User: Which surface does this minibinder cover on its target, a phasin domain-containing protein from Streptosporangiaceae?

Target: MGPFEQIAIDYLIDATRTLDEAASRFASAWETGECVTAEDLSRAAVAQHLRDWWQQVMNQIDVDEAVDIVTAIMESRRAAEAYLISASQLSYGELFTQAMAQARRQAARQFLDSTRHLAEALTGPTSAGRSAPATGPAGGERRA

Starting binder: MSEAEVSKILLKIVRKAREIRGDKAEAKRRVLRELEEYPEIMARGPGRYSRDLLATLIARIPPSAADKLEAYFERKAEE

Modelled complex:
């Protein structure tokens, strides 16, 4: 398993842990008769949507072995960008509906932020750091 | 719909989710099927936000919290 797949799995684990914690708080609020706050539900919604973005990445490589993790991430980034453009044009009537829509937008932004350095490393000037470093005396010294 | 009636429905849903151990995706699917039969749940409490989110949370309630929650819903169902 490669390092990029491990990064995606780690994000899936983090989002899943957040959901499990939210489920516990949700049950506790009901048990005590207290209201689950919009903030708690928004955080859970962000984690759920973020887990969905990373699951979409993993599903792409699972159903088509010709798709590598980098390609899957870039396709999911394009989908997240398209979603944010589309969502910016929507109007919502209820406060809680607005909170859920904001959570979905926030998850898309977090996914893009989490994958930005990876995307830049694969499409930007990442070769300067890896292809140019001194390889030490064996690589950098010449007898001429 | 009364709070007691909502509590009876939620109690049923929690119990149905708990019948499925070790497969949270299947438990979530079971909860979604139940929520589709009771659209009034979407009008009350956390169900107002997202059916999918509510089903996810219910499927992930740890056993000790679920025991307490069932006892709570049983009490509310008698009010």
């Amino acid at each position: 398993m490669g390092p990029f797949e491990q990064i995606a799995i780690d994000y899936l684990i983090d989002a899943t842990r957040t959901l499990d914690e939210a489920a516990s708080r949700f049950a506790s609020a009901w048990e005590t008769g207290e209201c689950v706050t919009a903030e708690d539900l928004s955080r859970a919604a962000v984690a759920q949507h973020l887990r969905d973005w990373w699951q979409q990445v993993m599903n792409q490589i699972d159903v088509d072995e010709a798709v590598d993790i980098v390609t899957a991430i870039m396709e999911s980034r394009r989908a997240a960008e398209a979603y944010l453009i589309s969502a910016s044009q929507l109007s919502y009537g209820e406060l809680f509906t607005q909170a859920m829509a904001q959570a979905r937008r926030q998850a898309a932004r977090q996914f893009l932020d989490s994958t930005r350095h990876l995307a830049e490393a694969l499409t930007g000037p990442t070769s300067a750091g890896r292809s140019a470093p001194a390889t030490g005396p064996a690589g950098g010294e010449r007898r001429a | 719909m009364s709070e007691a009636e909502v509590s009876k429905i939620l109690l049923k849903i929690v119990r149905k989710a708990r019948e499925i151990r070790g497969d949270k995706a299947e438990a979530k699917r079971r909860v979604l099927r139940e929520l589709e039969e009771y659209p009034e749940i979407m009008a009350r409490g956390p169900g107002r936000y997202s059916r999918d989110l509510l089903a996810t949370l219910i499927a992930r309630i740890p056993p000790s919290a679920a025991d307490k929650l069932e006892a709570y819903f049983e009490r509310k169902a008698e009010e």

Expert: A mostly helical face, including the target's Leu19, Phe26, Trp30 and several alanines, alongside polar Asp20, Gln48 and Arg51. All structures and outcomes here are predictions, with no measured affinities behind them. Each mutant is compared with the baseline, the best design so far.

User: Binder Arg60 touches target Leu19 and forms a salt bridge with Asp20, but lies near positively charged Arg51. What is expected of Arg60His?

Expert: Likely improved binding, so this becomes the baseline. His60 contacts target Thr16 and Leu19 and hydrogen-bonds to Asp20 and Arg51, while binder Lys24 pairs with Asp20. Relieving charge repulsion probably helps.

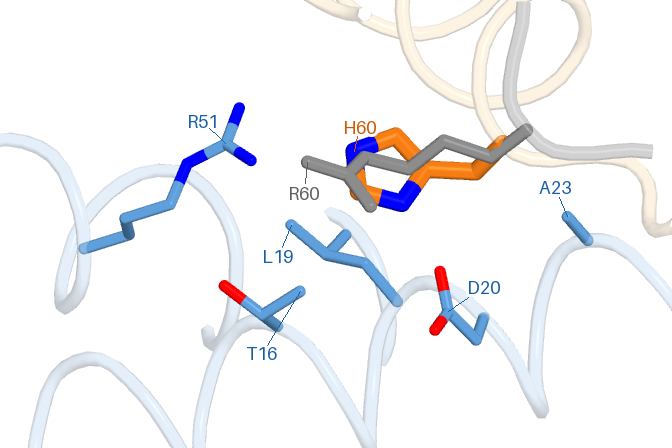
Arg60His near Asp20 and Arg51, with the old side chain gray, the new one orange and target residues blue. Dashes in these pictures mark polar contacts in a single prediction; the description keeps to bonds found in a majority of the models.

User: Binder Phe73 rests on target Trp30. Does Phe73Ile enhance predicted binding?

Expert: No, it is greatly diminished. Ile73 makes no lasting target contact, suggesting that a shorter, branched side chain cannot replace the ring.

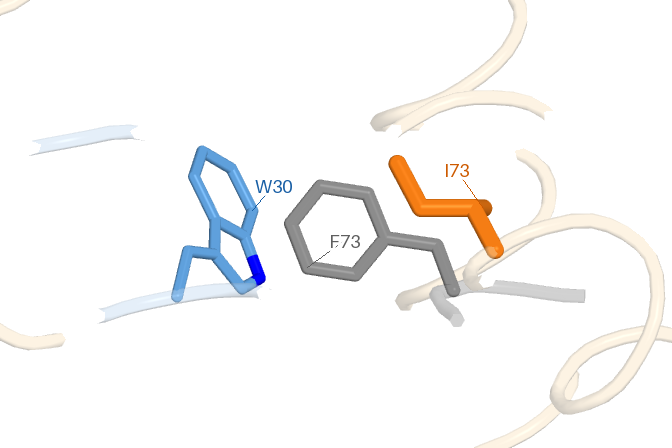
Phe73Ile beside target Trp30.

User: Binder Pro46 grazes target Cys35 and Val36, and His60 links Asp20 and Arg51. Do Pro46Leu and His60Val together tighten or loosen the modelled complex?

Expert: They loosen it severely, leaving no reliable placement. Valine cannot make histidine's hydrogen bonds and leucine may relax the loop, but either edit could be responsible.

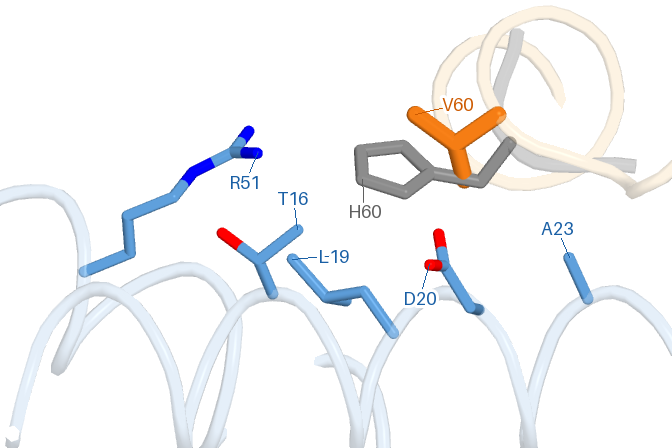
His60Val, overlaid on the earlier pose, near target Asp20 and Arg51.

User: Binder Tyr38 has no stable target contact, while Tyr49 touches target Phe26, Leu41 and Phe96. What is the forecast for Tyr38Asn with Tyr49Met?

Expert: Likely better binding, and both edits join the baseline. Asn38 still makes no stable contact, Met49 keeps Phe26 and Leu41, and binder Lys24 loses its salt bridge. Flexible methionine may fit better, though neither edit can be credited alone.

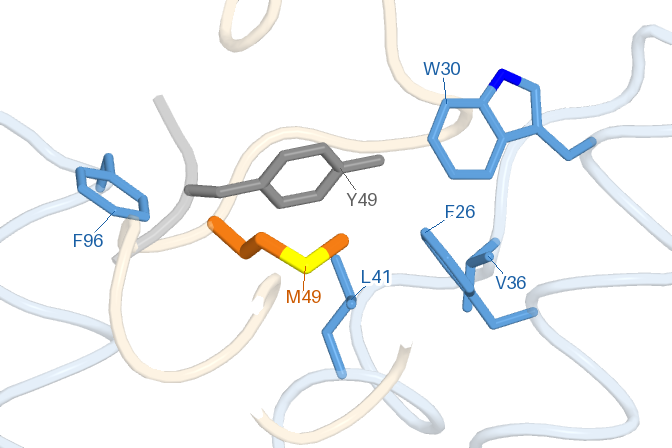
Tyr49Met among target Phe26, Leu41 and Phe96.

User: Binder Ile61 sits against target Ala27. Is binding predicted to improve with Ile61Met?

Expert: No, it falls sharply. Met61 keeps Ala27 and also reaches target Phe26, so the contacts don't explain the loss.

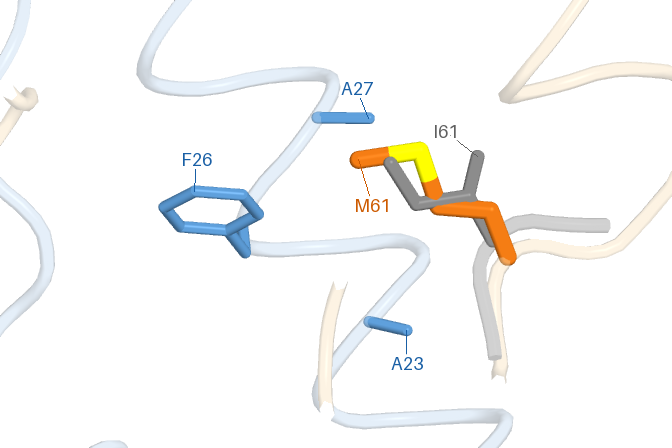
Ile61Met near target Phe26 and Ala27.

User: Binder Phe73 still meets target Trp30. Does Phe73Tyr tighten or loosen the computed complex?

Expert: It loosens it greatly. Tyr73 retains Trp30, but binder Pro46 loses a backbone hydrogen bond to target Val36. Since isoleucine also fares badly, this site seems to need a ring without an added hydroxyl.

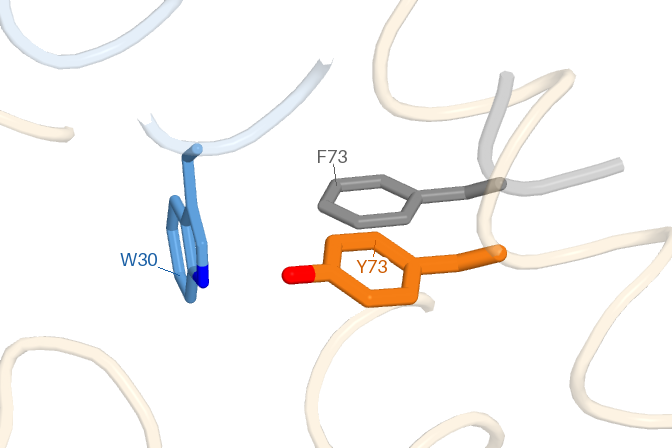
Phe73Tyr beside target Trp30.

User: Binder Leu10 also touches target Trp30. How should Leu10Met compare with the baseline?

Expert: Binding is likely improved, making this the new baseline. Met10 keeps Trp30, and binder Tyr72 now packs against it too. An unbranched chain may let neighbors settle around the indole ring.

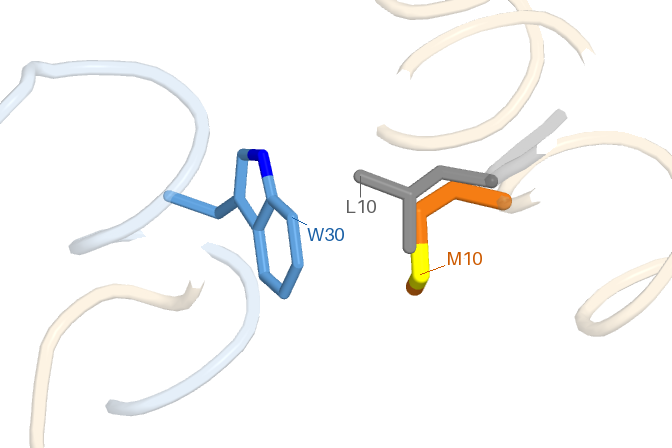
Leu10Met beside target Trp30.

User: Binder Asp52 hydrogen-bonds to target Gln48. Does Asp52Phe strengthen predicted binding?

Expert: No, it is far weaker, with no dependable pose. Phenylalanine cannot make that bond and presumably crowds a polar spot.

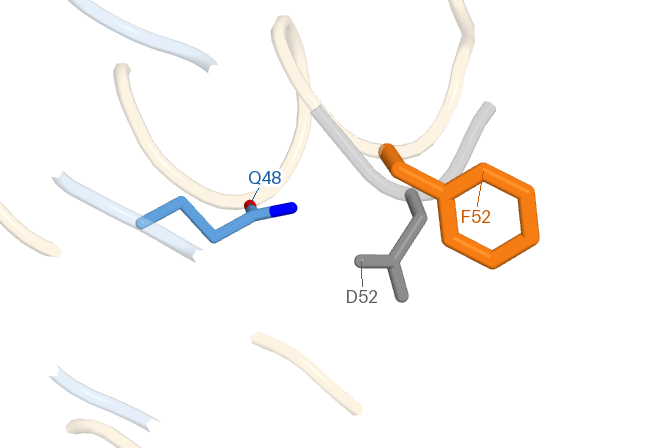
Asp52Phe, overlaid on the earlier pose, near target Gln48.

User: Binder Lys68 only brushes target Glu31. Does Lys68Tyr make the modelled complex tighter or looser?

Expert: Much looser, and the binder's position becomes uncertain. So faint a contact hardly explains this, though losing positive charge near a glutamate may contribute.

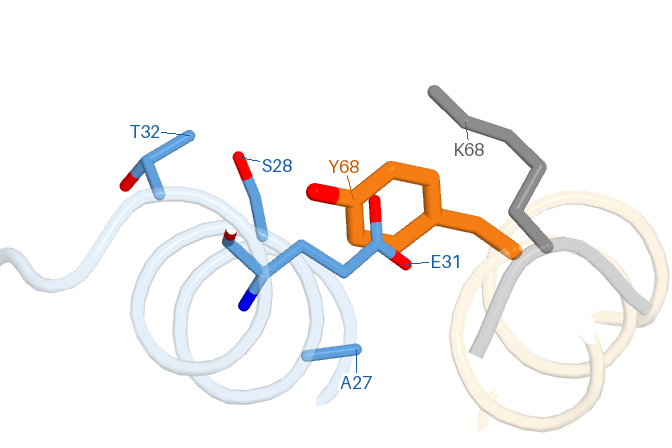
Lys68Tyr, overlaid on the earlier pose, near target Ala27 and Glu31.

User: Binder Pro46 now nestles against target Phe26, Ala29 and Trp30, its backbone bonded to Val36. What is the expected effect of Pro46Arg?

Expert: Likely impaired binding. Arg46 holds no lasting contact, and binder Arg48 loses its salt bridge to target Glu94. Proline's compact, rigid ring probably keeps this loop seated.

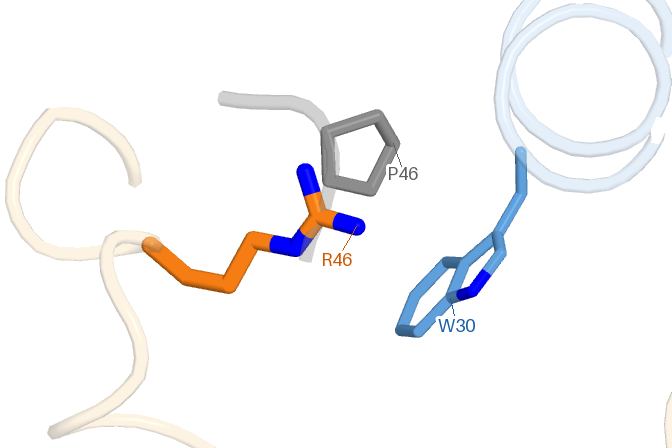
Pro46Arg near target Trp30, with the old binder overlaid on the new pose.

User: Binder Leu57 covers target Ala22, Ala23 and Phe26. Is computed binding enhanced by Leu57Lys?

Expert: No, it drops steeply, and no convincing pose emerges. Burying a charge in this nonpolar patch is probably costly.

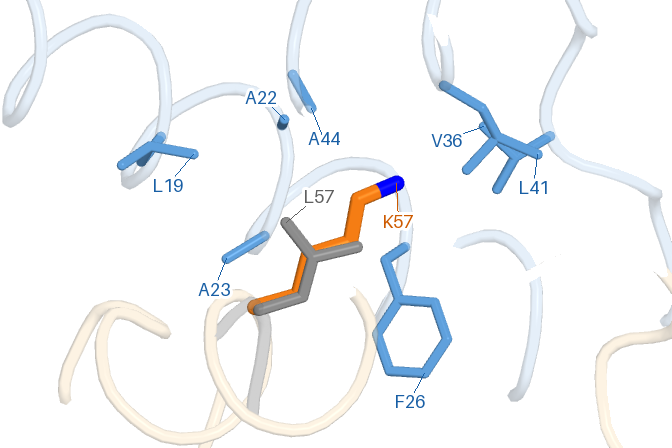
Leu57Lys, overlaid on the earlier pose, near target Ala22, Ala23 and Phe26.

User: Binder Leu54 leans on target Phe26. Does Leu54Met tighten or loosen the predicted complex?

Expert: Neither; it is about the same, so leucine stays. Met54 keeps Phe26, which binder Ile58 now contacts too. A similarly sized hydrophobic chain apparently suffices.

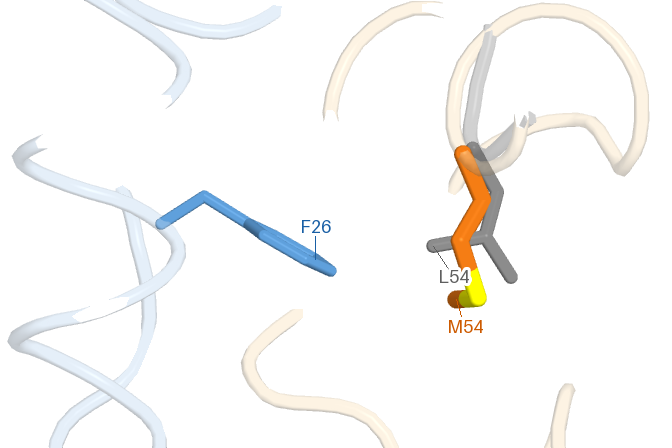
Leu54Met beside target Phe26.

User: What is expected of Leu57Val, where the binder meets target Ala22, Ala23 and Phe26?

Expert: Likely much weaker binding, without a reliable pose. Valine is nonpolar but shorter and less suited to helices, so shape seems to matter as well as the absence of charge.

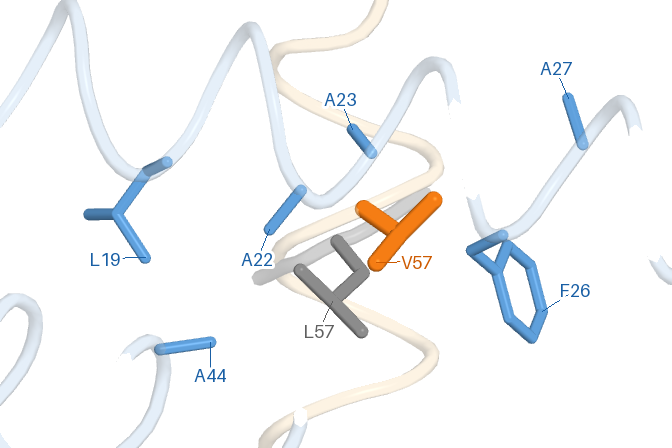
Leu57Val, overlaid on the earlier pose, near target Ala22, Ala23 and Phe26.

User: Does Leu54Pro, at the binder's contact with target Phe26, enhance modelled binding?

Expert: No, it is heavily diminished. Pro54 loses Phe26, the binder shifts, and its bonds to target Val36 and Glu94 disappear. Unlike methionine, proline probably distorts the helix.

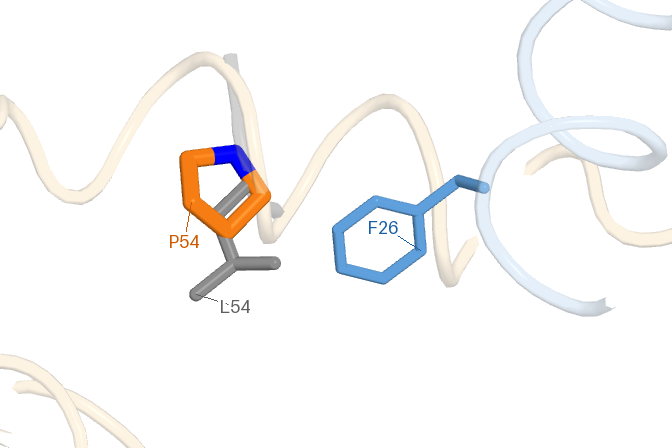
Leu54Pro beside target Phe26.

User: Binder Ile58 skims target Phe26, while Leu69 contacts Ala27 and Trp30 and makes a backbone hydrogen bond to Glu31. Do Ile58Phe and Leu69Glu tighten or loosen the computed complex?

Expert: They loosen it drastically, leaving no trustworthy placement. Glutamate would put charge against nonpolar residues and near Glu31, while phenylalanine may crowd; their effects cannot be separated.

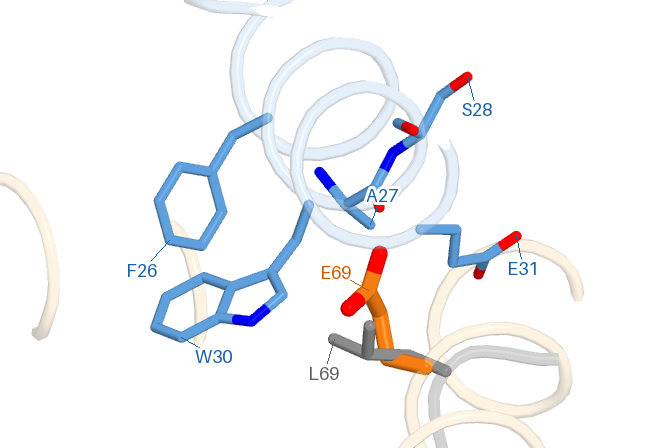
Leu69Glu, overlaid on the earlier pose, near target Ala27, Trp30 and Glu31.

User: Binder His60 contacts target Thr16, Leu19, Asp20 and Arg51, and Tyr72 lies against Trp30 and Glu31. What is predicted for His60Tyr with Tyr72Phe?

Expert: Likely far poorer binding. Tyr60 keeps only the hydrogen bond to Arg51, whereas Phe72 retains both partners. That points toward position 60, although the missing hydroxyl at 72 could also matter.

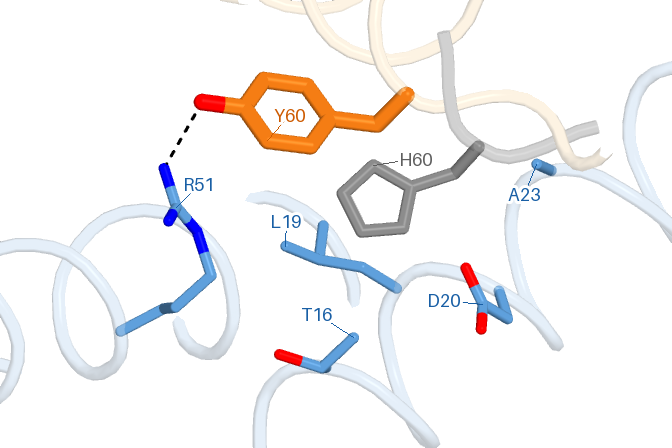
His60Tyr near target Leu19, Asp20 and Arg51.

User: Binder Arg48 pairs with target Glu94 and touches Phe96; Met49 touches Phe26 and Leu41. Do Arg48Phe and Met49Phe enhance predicted binding?

Expert: No, it is greatly reduced. Phe48 moves to target Phe26 and Trp30, and Phe49 meets Leu41, Ala45, Phe96 and Met100. The salt bridge and the backbone bond to Val36 vanish, suggesting that the two rings together rearrange the loop.

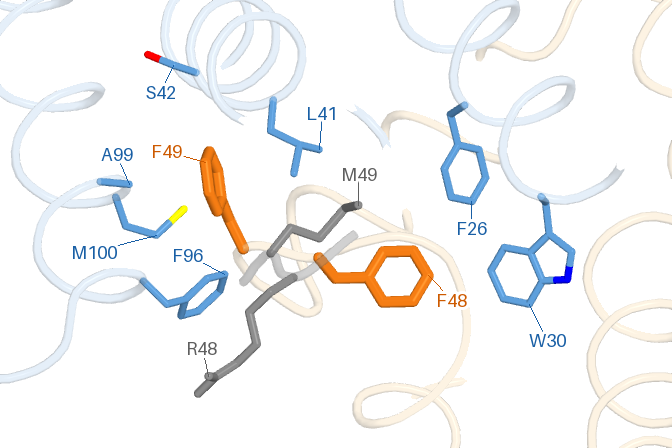
Arg48Phe and Met49Phe among target Phe26, Trp30, Leu41 and Phe96.

User: Binder Val6 just reaches target Trp30, and Pro46 contacts Phe26, Ala29, Trp30 and Val36. Do Val6Phe and Pro46Trp tighten or loosen the modelled complex?

Expert: They loosen it greatly. Both new rings touch Trp30, and Trp46 keeps Phe26, but the binder's bonds to Val36, Glu94 and Glu31 are lost. Either bulky residue could be disturbing the fit.

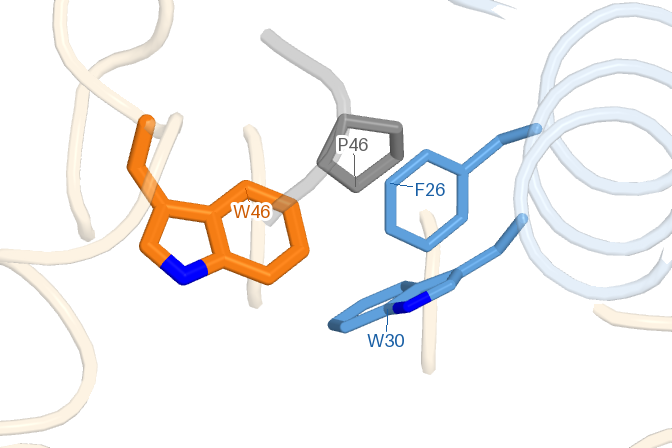
Pro46Trp near target Phe26 and Trp30, with the old binder overlaid on the new pose.

User: Which design comes out best, and what does this target want?

Expert: The best carries Leu10Met, Tyr38Asn, Tyr49Met and Arg60His. It is predicted to bind far better than the start, with a confidently modelled interface.

Final binder: MSEAEVSKIMLKIVRKAREIRGDKAEAKRRVLRELEENPEIMARGPGRMSRDLLATLIAHIPPSAADKLEAYFERKAEE

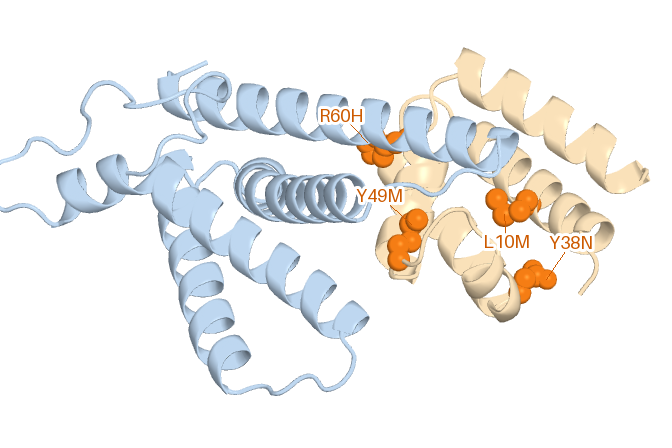
The final complex, with the target pale blue, the binder pale orange and side chains changed from the start as orange spheres.

The predictions favor a well-fitted nonpolar center. Binder Leu57 covers target Ala22, Ala23 and Phe26, with leucine or methionine at 54 and isoleucine at 61 nearby. Binder Met10, Leu69, Tyr72 and Phe73 surround target Trp30, while Pro46 and Met49 seat the loop against Phe26.

At the edges, they favor matched polar groups: binder His60 between target Asp20 and Arg51, Asp52 against Gln48 and Lys68 near Glu31. Binder Arg48 pairing with target Glu94 also looks worth keeping, though it is only edited alongside position 49.

They disfavor charge or a shorter chain at binder position 57, proline at 54, replacing Pro46 or Phe73, and swapping polar residues for large aromatic rings, even where that adds nonpolar contact.